How can an antibody grip a surface where nonpolar side chains lie among acidic groups and stretches of exposed backbone? The target, a hemerythrin family protein from Sulfuritalea sp., offers this mixture across its helices and loops, and any polar group that a binder buries needs a partner to replace the water it loses.

The target sequence is: MNHDLLLGLPEIDSEHRALFAQLDRLIGKPQSHSVAEPFSEILSQLGRQIDAHFVSEESLLKACDMPPEELAEHMSAHEEILEQYTRLNLDLMAGKAIGQQSILKMVRGWIVDHVHQYDSRIRQYVSLSEEQ

The starting antibody Fv is: VH: DVQLQESGPSLVKPSQTLSLTCSVTGDSVAEGMWSWIRKFPGNRLEYMGYVFIKGYKYYNPSLKSRISITRDTSKNQYYLDLNSVTTEDTATYYCANNKFDYWGQGTLVTVSA VL: DIVLTQSPATLSVTPGNSVSLSCRASQSVSNKLHWYQQKSHESPRLLIKYASMLESGIPSRFSGSGSGTDFTLSINSVETEDFGMYFCQQRYNGKITFGGGTKLEIK

Structure prediction before any mutation:
């Protein structure tokens, strides 16, 4: 994970690392997807991980003294990603021919863009000392 | 609705540790950001630091080797410990909540031999 | 560090007149600038958040403006209870600092 994606919040940064590591593993091993674990199940597991991360992140956002409009905008960006994710799953269930690698790279791009555009703003509200 | 109240000694000797308590009602110290601020003679305000969600903390770099801010969620209190005080630490100490819309009444601490 | 410079240091005004207090930041703080009042023997009281958002329970004669580096607190028709110290505070990078204050006193 790039240094410019770090927020200085250990739990959130760790969650970002875990998400990107999972996405990079899946992208790097297209043939490691077994016939016993359909891609839809892989997407379902990844979707739950993304949603859990957004819940954790929203807890942090609510703890910051962020303007209400800015908070609402950030939470709306989370909803938009989850909606795109759901639409992607519906397209796959309907039999659309979308490559699994293309899907994973697209999802990774959504998360990277979100971190750059929205999560980076959290640094404006919170700075943590190294000592616990 | 939210109330904060500082308590602790009014006189501390140089080289000792200044220890203060902020008692909170109407909100939980487990959530949000909880701060210590001090006002020196001459009305200069200095932000000292905060404790944040999940035990995260921020300390003013000018104080970082001497300051500790902790909390006890069962008592709904948070604390300031300032080590190795000198007469320059004489000030009125305030606690304040996450939004800085509620402050304690302040407590004057004099550091004198 | 972001330094906040308040001017003037002291402002004398006759009740009923209007005043403006200045706060200037050494670098942009966007709209992350807040105003506090402190009267004698009282703790600071939040007046305005995010440069211009009036806090609940604060009289409408108070208003704030500005963005970036230059901020103003305005008091329309000063009342006798308004005399005291006024501080600006920034939270742009999570590292909170205060201005040196402006004392508002009766002329």
């Amino acid at each position: 994970m790039n240094h410019d994606l770090l927020l200085g919040l250990p739990e959130i940064d760790s969650e970002h690392r875990a998400l990107f590591a999972q996405l990079d593993r899946l992208i790097g091993k297209p043939q490691s997807h077994s016939v016993a674990e359909p891609f839809s199940e892989i997407l379902s597991q990844l979707g739950r991980q993304i949603d859990a991360h957004f819940v954790s992140e929203e807890s942090l956002l609510k703890a910051c003294d962020m303007p209400p409009e800015e908070l609402a905008e950030h939470m709306s960006a989370h909803e938009e990603i989850l909606e795109q994710y759901t639409r992607l799953n519906l397209d796959l269930m309907a039999g659309k021919a979308i490559g699994q690698q293309s899907i994973l790279k697209m999802v990774r791009g959504w998360i990277v863009d979100h971190v750059h555009q929205y999560d980076s703003r959290i640094r404006q509200y919170v700075s943590l000392s190294e000592e616990q | 609705d939210v109330q904060l109240q500082e308590s602790g000694p009014s006189l501390v000797k140089p080289s000792q540790t200044l220890s203060l308590t902020c008692s909170v009602t109407g909100d939980s110290v487990a959530e949000g950001m909880w701060s210590w601020i001090r006002k020196f003679p001459g009305n200069r305000l200095e932000y000292m630091g905060y404790v944040f969600i999940k035990g995260y903390k921020y300390y003013n770099p000018s104080l970082k080797s001497r300051i500790s801010i902790t909390r006890d969620t069962s008592k709904n209190q948070y604390y300031l410990d300032l080590n190795s005080v000198t007469t320059e630490d004489t000030a009125t100490y305030y606690c304040a909540n996450n939004k800085f819309d509620y402050w304690g009444q302040g407590t004057l601490v004099t550091v004198s031999a | 560090d972001i330094v906040l410079t308040q001017s003037p240091a002291t402002l004398s005004v006759t009740p009923g007149n209007s005043v403006s207090l200045s706060c200037r930041a050494s670098q942009s703080v966007s709209n992350k600038l807040h105003w506090y009042q402190q009267k004698s023997h009282e703790s600071p009281r939040l007046l305005i958040k995010y440069a211009s958002m009036l806090e609940s329970g604060i009289p409408s004669r108070f208003s704030g403006s500005g963005s970036g580096t230059d901020f103003t607190l305005s008091i329309n028709s000063v009342e006798t209870e308004d005399f005291g110290m006024y501080f600006c505070q920034q939270r742009y990078n999570g590292k909170i600092t205060f201005g040196g204050g402006t004392k508002l006193e009766i002329k």

Every structure here is computed, and every gain, loss or tie is likewise an estimate rather than a measurement. Numbering runs sequentially along each chain. Antibody residues carry the label VH or VL, and unlabelled residues belong to the target. Each variant is built from and compared with the reference, the best design so far.

What happens with glutamate in place of VH Tyr58, in CDR-H2, and alanine in place of VL Tyr50, in CDR-L2? Predicted binding is much weaker. In the reference, VH Tyr58 rests against Ser127, while VL Tyr50 lies on Pro67 and hydrogen-bonds to the Asp65 backbone. The variant cannot be placed reliably on the target. Losing either ring could be costly, but the effects cannot be separated.

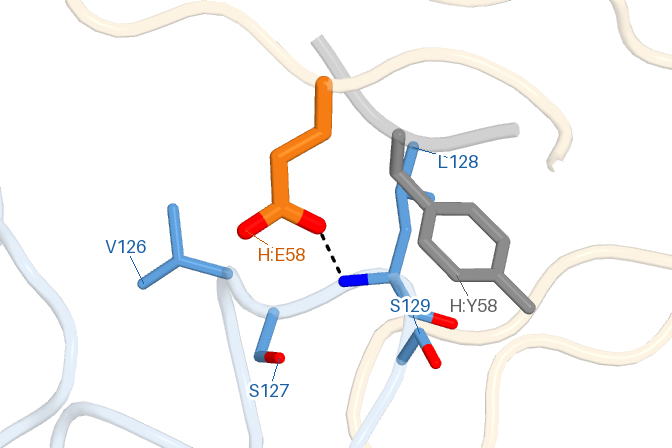
Glutamate (orange) in place of VH Tyr58 (gray), with target residues Val126 to Ser129 in blue. Each close-up shows one of several predicted models, with close polar atoms joined by dashes; the text goes by what most predictions agree on, which may be fewer bonds.

How does tryptophan in place of VH Tyr58 fare alone? It comes out far behind in the prediction, and its model is too uncertain to show new contacts. Aromatic character alone seems insufficient beside Ser127, where the larger indole may fit poorly.

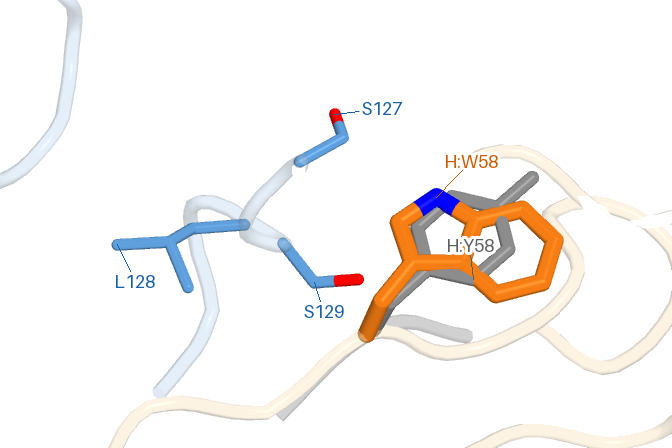
Tryptophan in place of VH Tyr58, beside target Ser127, Leu128 and Ser129.

What about threonine in place of VH Phe52, in CDR-H2, with histidine in place of VL Tyr50? Predicted affinity is far lower. VH Phe52 covers the nonpolar Leu60, Ala63 and Val126, which a short, polar threonine may serve badly. Histidine may fall short of the Asp65 backbone that VL Tyr50 reaches. Without a dependable model of the complex, either explanation remains possible.

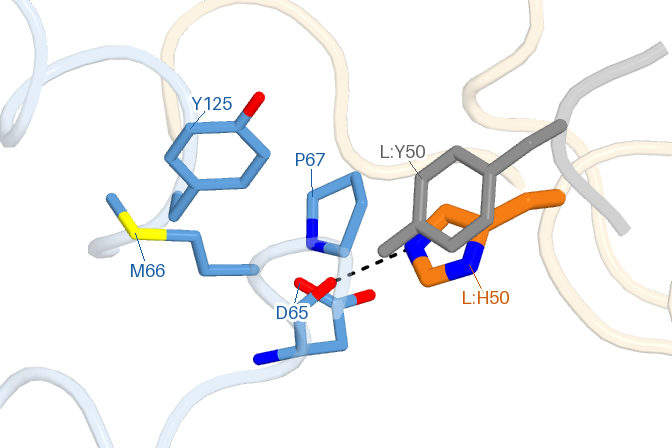
Histidine in place of VL Tyr50, with target Asp65, Met66, Pro67 and Tyr125.

What does valine in place of VH Gly32, in CDR-H1, do? The variant underperforms in silico. The glycine only grazes Ala63, and the valine's position is uncertain, so contacts explain little. A branched side chain might crowd the loop or restrict its backbone.

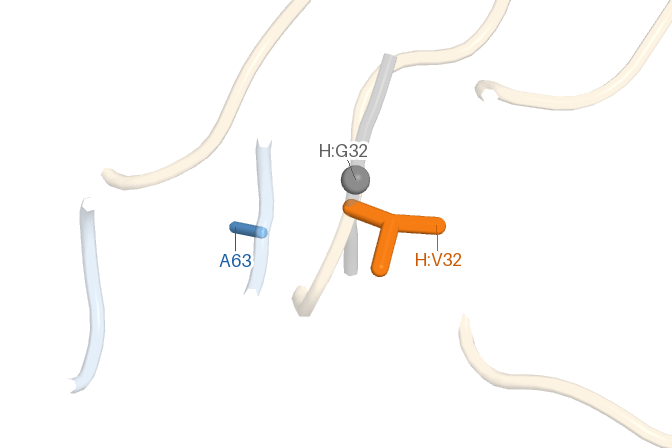
Valine in place of VH Gly32, near target Ala63.

How does CDR-H2 respond to tyrosine in place of VH Ile53? Predicted binding becomes much weaker. Isoleucine sits against Leu60 and Ala63 on a target helix, and no trustworthy arrangement emerges for the tyrosine. A long ring with a polar tip may suit this patch less than a compact aliphatic group.

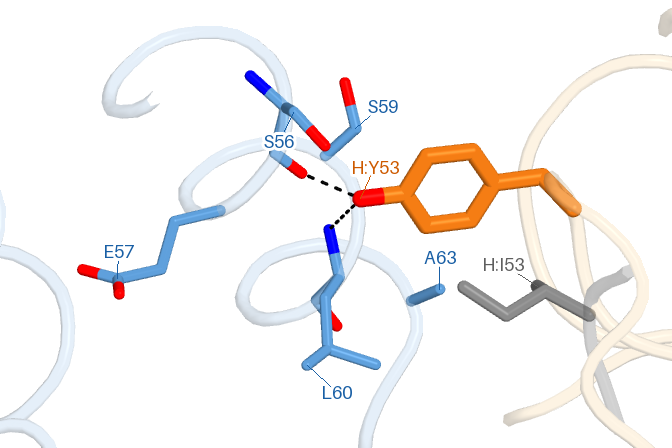
Tyrosine in place of VH Ile53, with target Ser56, Ser59, Leu60 and Ala63.

What follows from methionine in place of VH Tyr50, in CDR-H2, plus tryptophan in place of VL Tyr92, in CDR-L3? The pair underperforms badly in silico. VH Tyr50 hydrogen-bonds to the Ser127 backbone, whereas VL Tyr92 merely brushes Gln124. Methionine has no hydroxyl to make that bond, but the variant's binding geometry is unresolved and the tryptophan may share the blame.

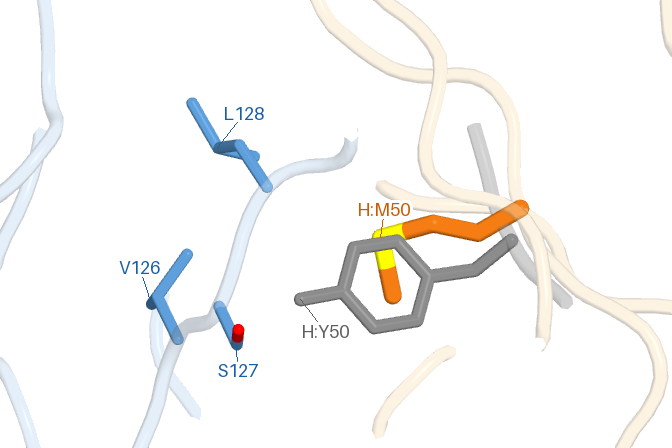
Methionine in place of VH Tyr50, overlaid on the reference's pose beside target Val126, Ser127 and Leu128.

Where does a variant land with tyrosine in place of VL Lys32, in CDR-L1, and threonine in place of VL Lys95, in CDR-L3? It comes out behind in the prediction. The lysines lean on Tyr125 and Ser127, respectively. Their long, flexible chains may fit better than a rigid ring or a short branch, though the new contacts cannot be read and neither replacement is tested alone.

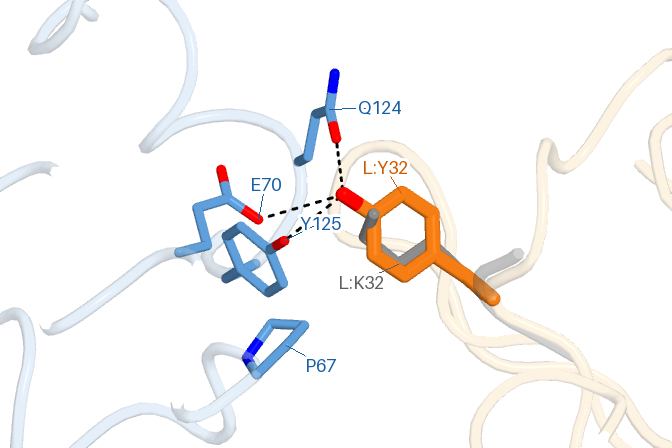
Tyrosine in place of VL Lys32, with target Pro67, Glu70, Gln124 and Tyr125.

What is the effect of arginine in place of VH Met33, in CDR-H1, with tryptophan in place of VH Tyr56, in CDR-H2? Predicted affinity is higher, and this variant becomes the reference. Where methionine only skims Ala63 and Tyr125, arginine hydrogen-bonds to the Tyr125 backbone. VH Tyr56 touches Leu128 and bonds to the Glu11 backbone; tryptophan gives up that bond but spreads over Leu9, Pro10, Glu11 and Leu128. A long hydrogen-bond donor plausibly suits exposed backbone, and a broad ring can bury more surface. Both are carried forward, although their separate contributions are unknown.

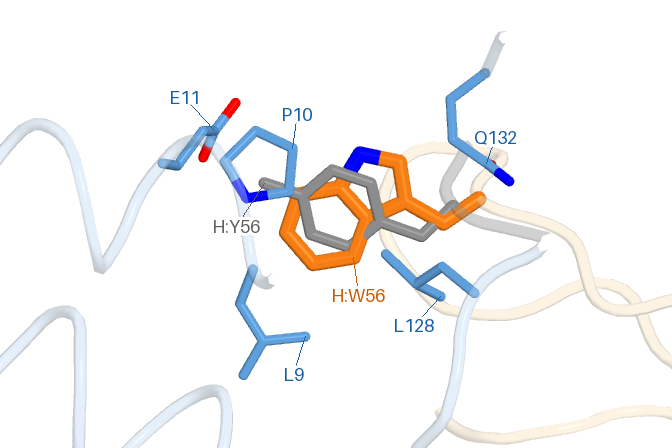
Tryptophan in place of VH Tyr56, with target Leu9, Pro10, Glu11 and Leu128.

How does phenylalanine in place of VH Lys54, in CDR-H2, compare? Predicted binding is about the same, so the reference keeps its lysine. The ring still lies against Glu11 but cannot form the lysine's salt bridge to it. Nearby, VH Ile53 gains contact with Ser59, and VH Trp56 reaches Leu60 and hydrogen-bonds to Glu11. These gains may offset the lost charge pair.

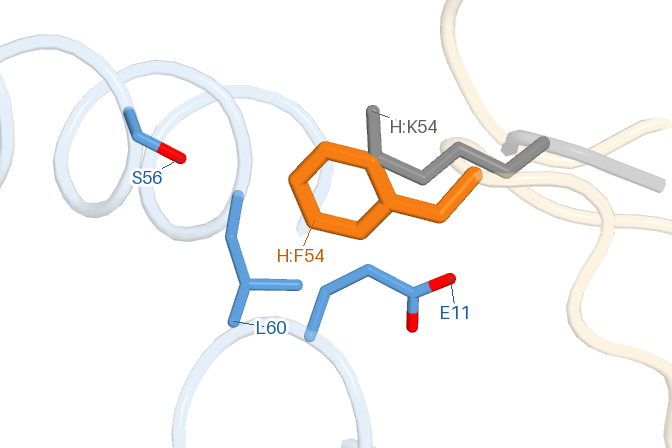
Phenylalanine in place of VH Lys54, with target Glu11, Ser56 and Leu60.

What does phenylalanine in place of VH Tyr50 change? Predicted affinity is much lower. Only the hydroxyl is removed, and with it the means of bonding to the Ser127 backbone. Although the variant has no reliable docked structure, this isolated replacement suggests that the hydrogen bond matters, in agreement with the earlier methionine variant.

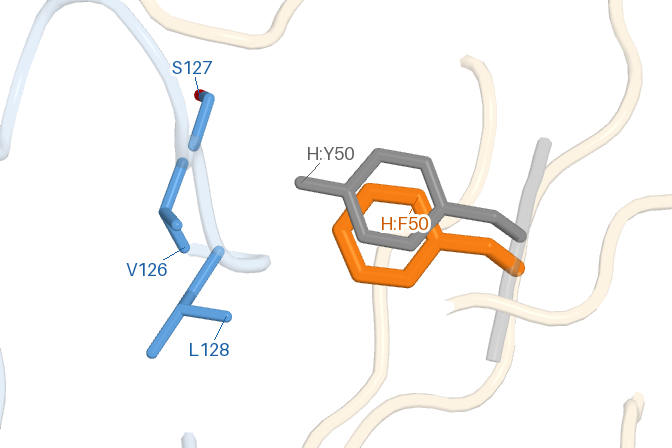
Phenylalanine in place of VH Tyr50, beside target Val126, Ser127 and Leu128.

And valine in place of VH Tyr58? This variant falls far behind in the prediction, with its placement left in doubt. Valine may be too short to cover Ser127 as tyrosine does. Since the larger tryptophan also fares poorly, the position appears to need a particular shape.

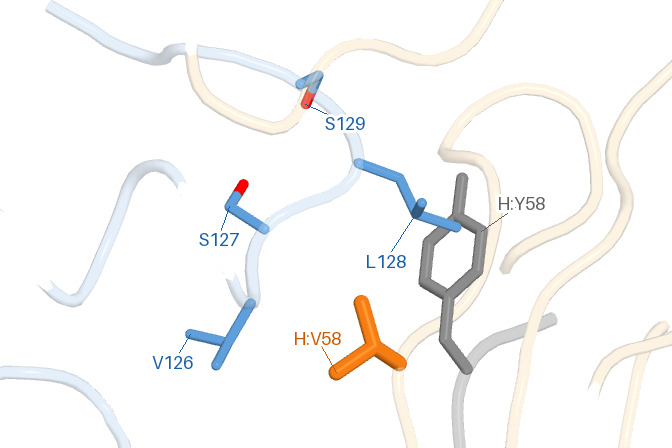
Valine in place of VH Tyr58, with target residues Val126 to Ser129.

What results from leucine in place of VH Tyr50 together with histidine in place of VH Tyr58? Predicted binding is far weaker. Both tyrosines engage Ser127; leucine cannot supply the hydrogen bond, and histidine offers a smaller, more polar ring. The new contacts and each replacement's share are unknown, but the result fits the other variants at these positions.

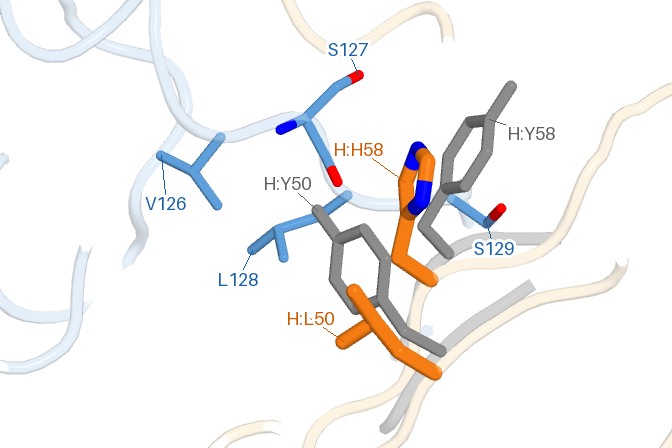
Leucine in place of VH Tyr50 and histidine in place of VH Tyr58, overlaid on the reference's pose beside target residues Val126 to Ser129.

How does methionine in place of VH Phe52 perform? It outperforms the reference in silico and takes over that role. Methionine keeps the ring's contacts with Ala63 and Val126 but leaves Leu60. Meanwhile, VH Ile53 meets Ser59, VH Trp56 hydrogen-bonds to Glu11, and VH Lys54 trades its Glu11 salt bridge for a hydrogen bond to Ser56. A flexible nonpolar chain may let the loop settle while retaining a reach that threonine lacks.

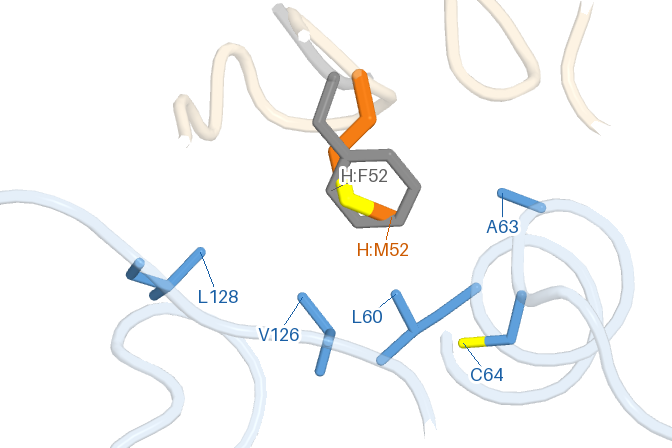
Methionine in place of VH Phe52, with target Leu60, Ala63, Cys64 and Val126.

What does phenylalanine in place of VH Lys54 do on this background? Predicted affinity is higher, and the replacement is kept. Lysine touches Glu11 and bonds to Ser56, whereas the ring lies against Glu11 and Ile12. Elsewhere, VH Arg33 gains a salt bridge with Asp65, VH Asn98 in CDR-H3 bonds to the Cys64 backbone, and VL Tyr50 loses a hydrogen bond to Asp65. The contrast with the earlier tie may arise because, with VH Met52 present, the lysine has no salt bridge left to lose and the ring can reach nonpolar Ile12.

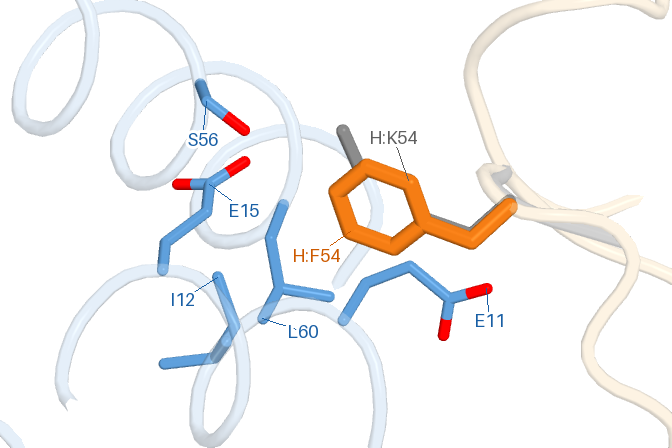
Phenylalanine in place of VH Lys54, with target Glu11, Ile12, Glu15, Ser56 and Leu60.

The best design overall therefore carries VH Arg33, VH Met52, VH Phe54 and VH Trp56, with VL unchanged. Its predicted binding is much stronger than that of the starting antibody, and its interface is modelled with moderate confidence.

Its sequence is: VH: DVQLQESGPSLVKPSQTLSLTCSVTGDSVAEGRWSWIRKFPGNRLEYMGYVMIFGWKYYNPSLKSRISITRDTSKNQYYLDLNSVTTEDTATYYCANNKFDYWGQGTLVTVSA VL: DIVLTQSPATLSVTPGNSVSLSCRASQSVSNKLHWYQQKSHESPRLLIKYASMLESGIPSRFSGSGSGTDFTLSINSVETEDFGMYFCQQRYNGKITFGGGTKLEIK

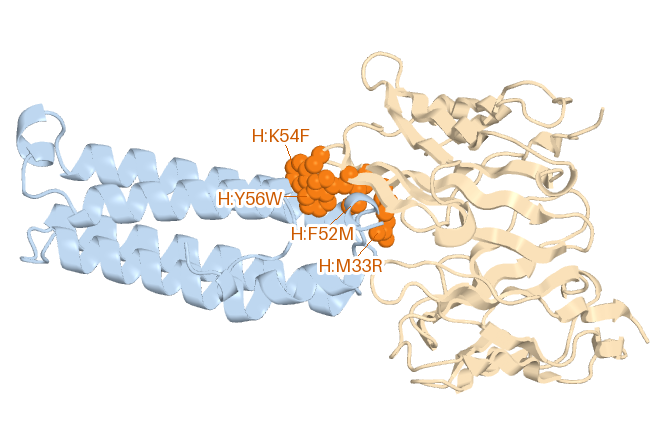
The whole final complex, with the target pale blue, the antibody pale orange and the side chains that differ from the start as orange spheres.

For this target, the predictions favor a binder that satisfies exposed backbone. Tyrosine is preferred at VH 50, apparently for its hydroxyl, and at VH 58, apparently for its shape against Ser127. Around them, the backbones of VH Lys57 and VH Tyr59 bond to Ser129, and that of VL Asn93 bonds to Gln124. Positive charge from VH Arg33 and VL Arg91 meets Asp65.

Over the patch formed by Leu9 to Ile12, Leu60, Val126 and Leu128, the predictions favor fitted nonpolar side chains: flexible methionine at VH 52, compact isoleucine at VH 53, phenylalanine at VH 54 once that methionine is present, and broad tryptophan at VH 56, tested only alongside VH Arg33. They argue against replacing either tyrosine beside Ser127, putting tyrosine at VH 53 or putting valine at VH 32. On the weaker evidence of paired replacements, they also favor keeping VL Tyr50, VL Lys32 and VL Lys95.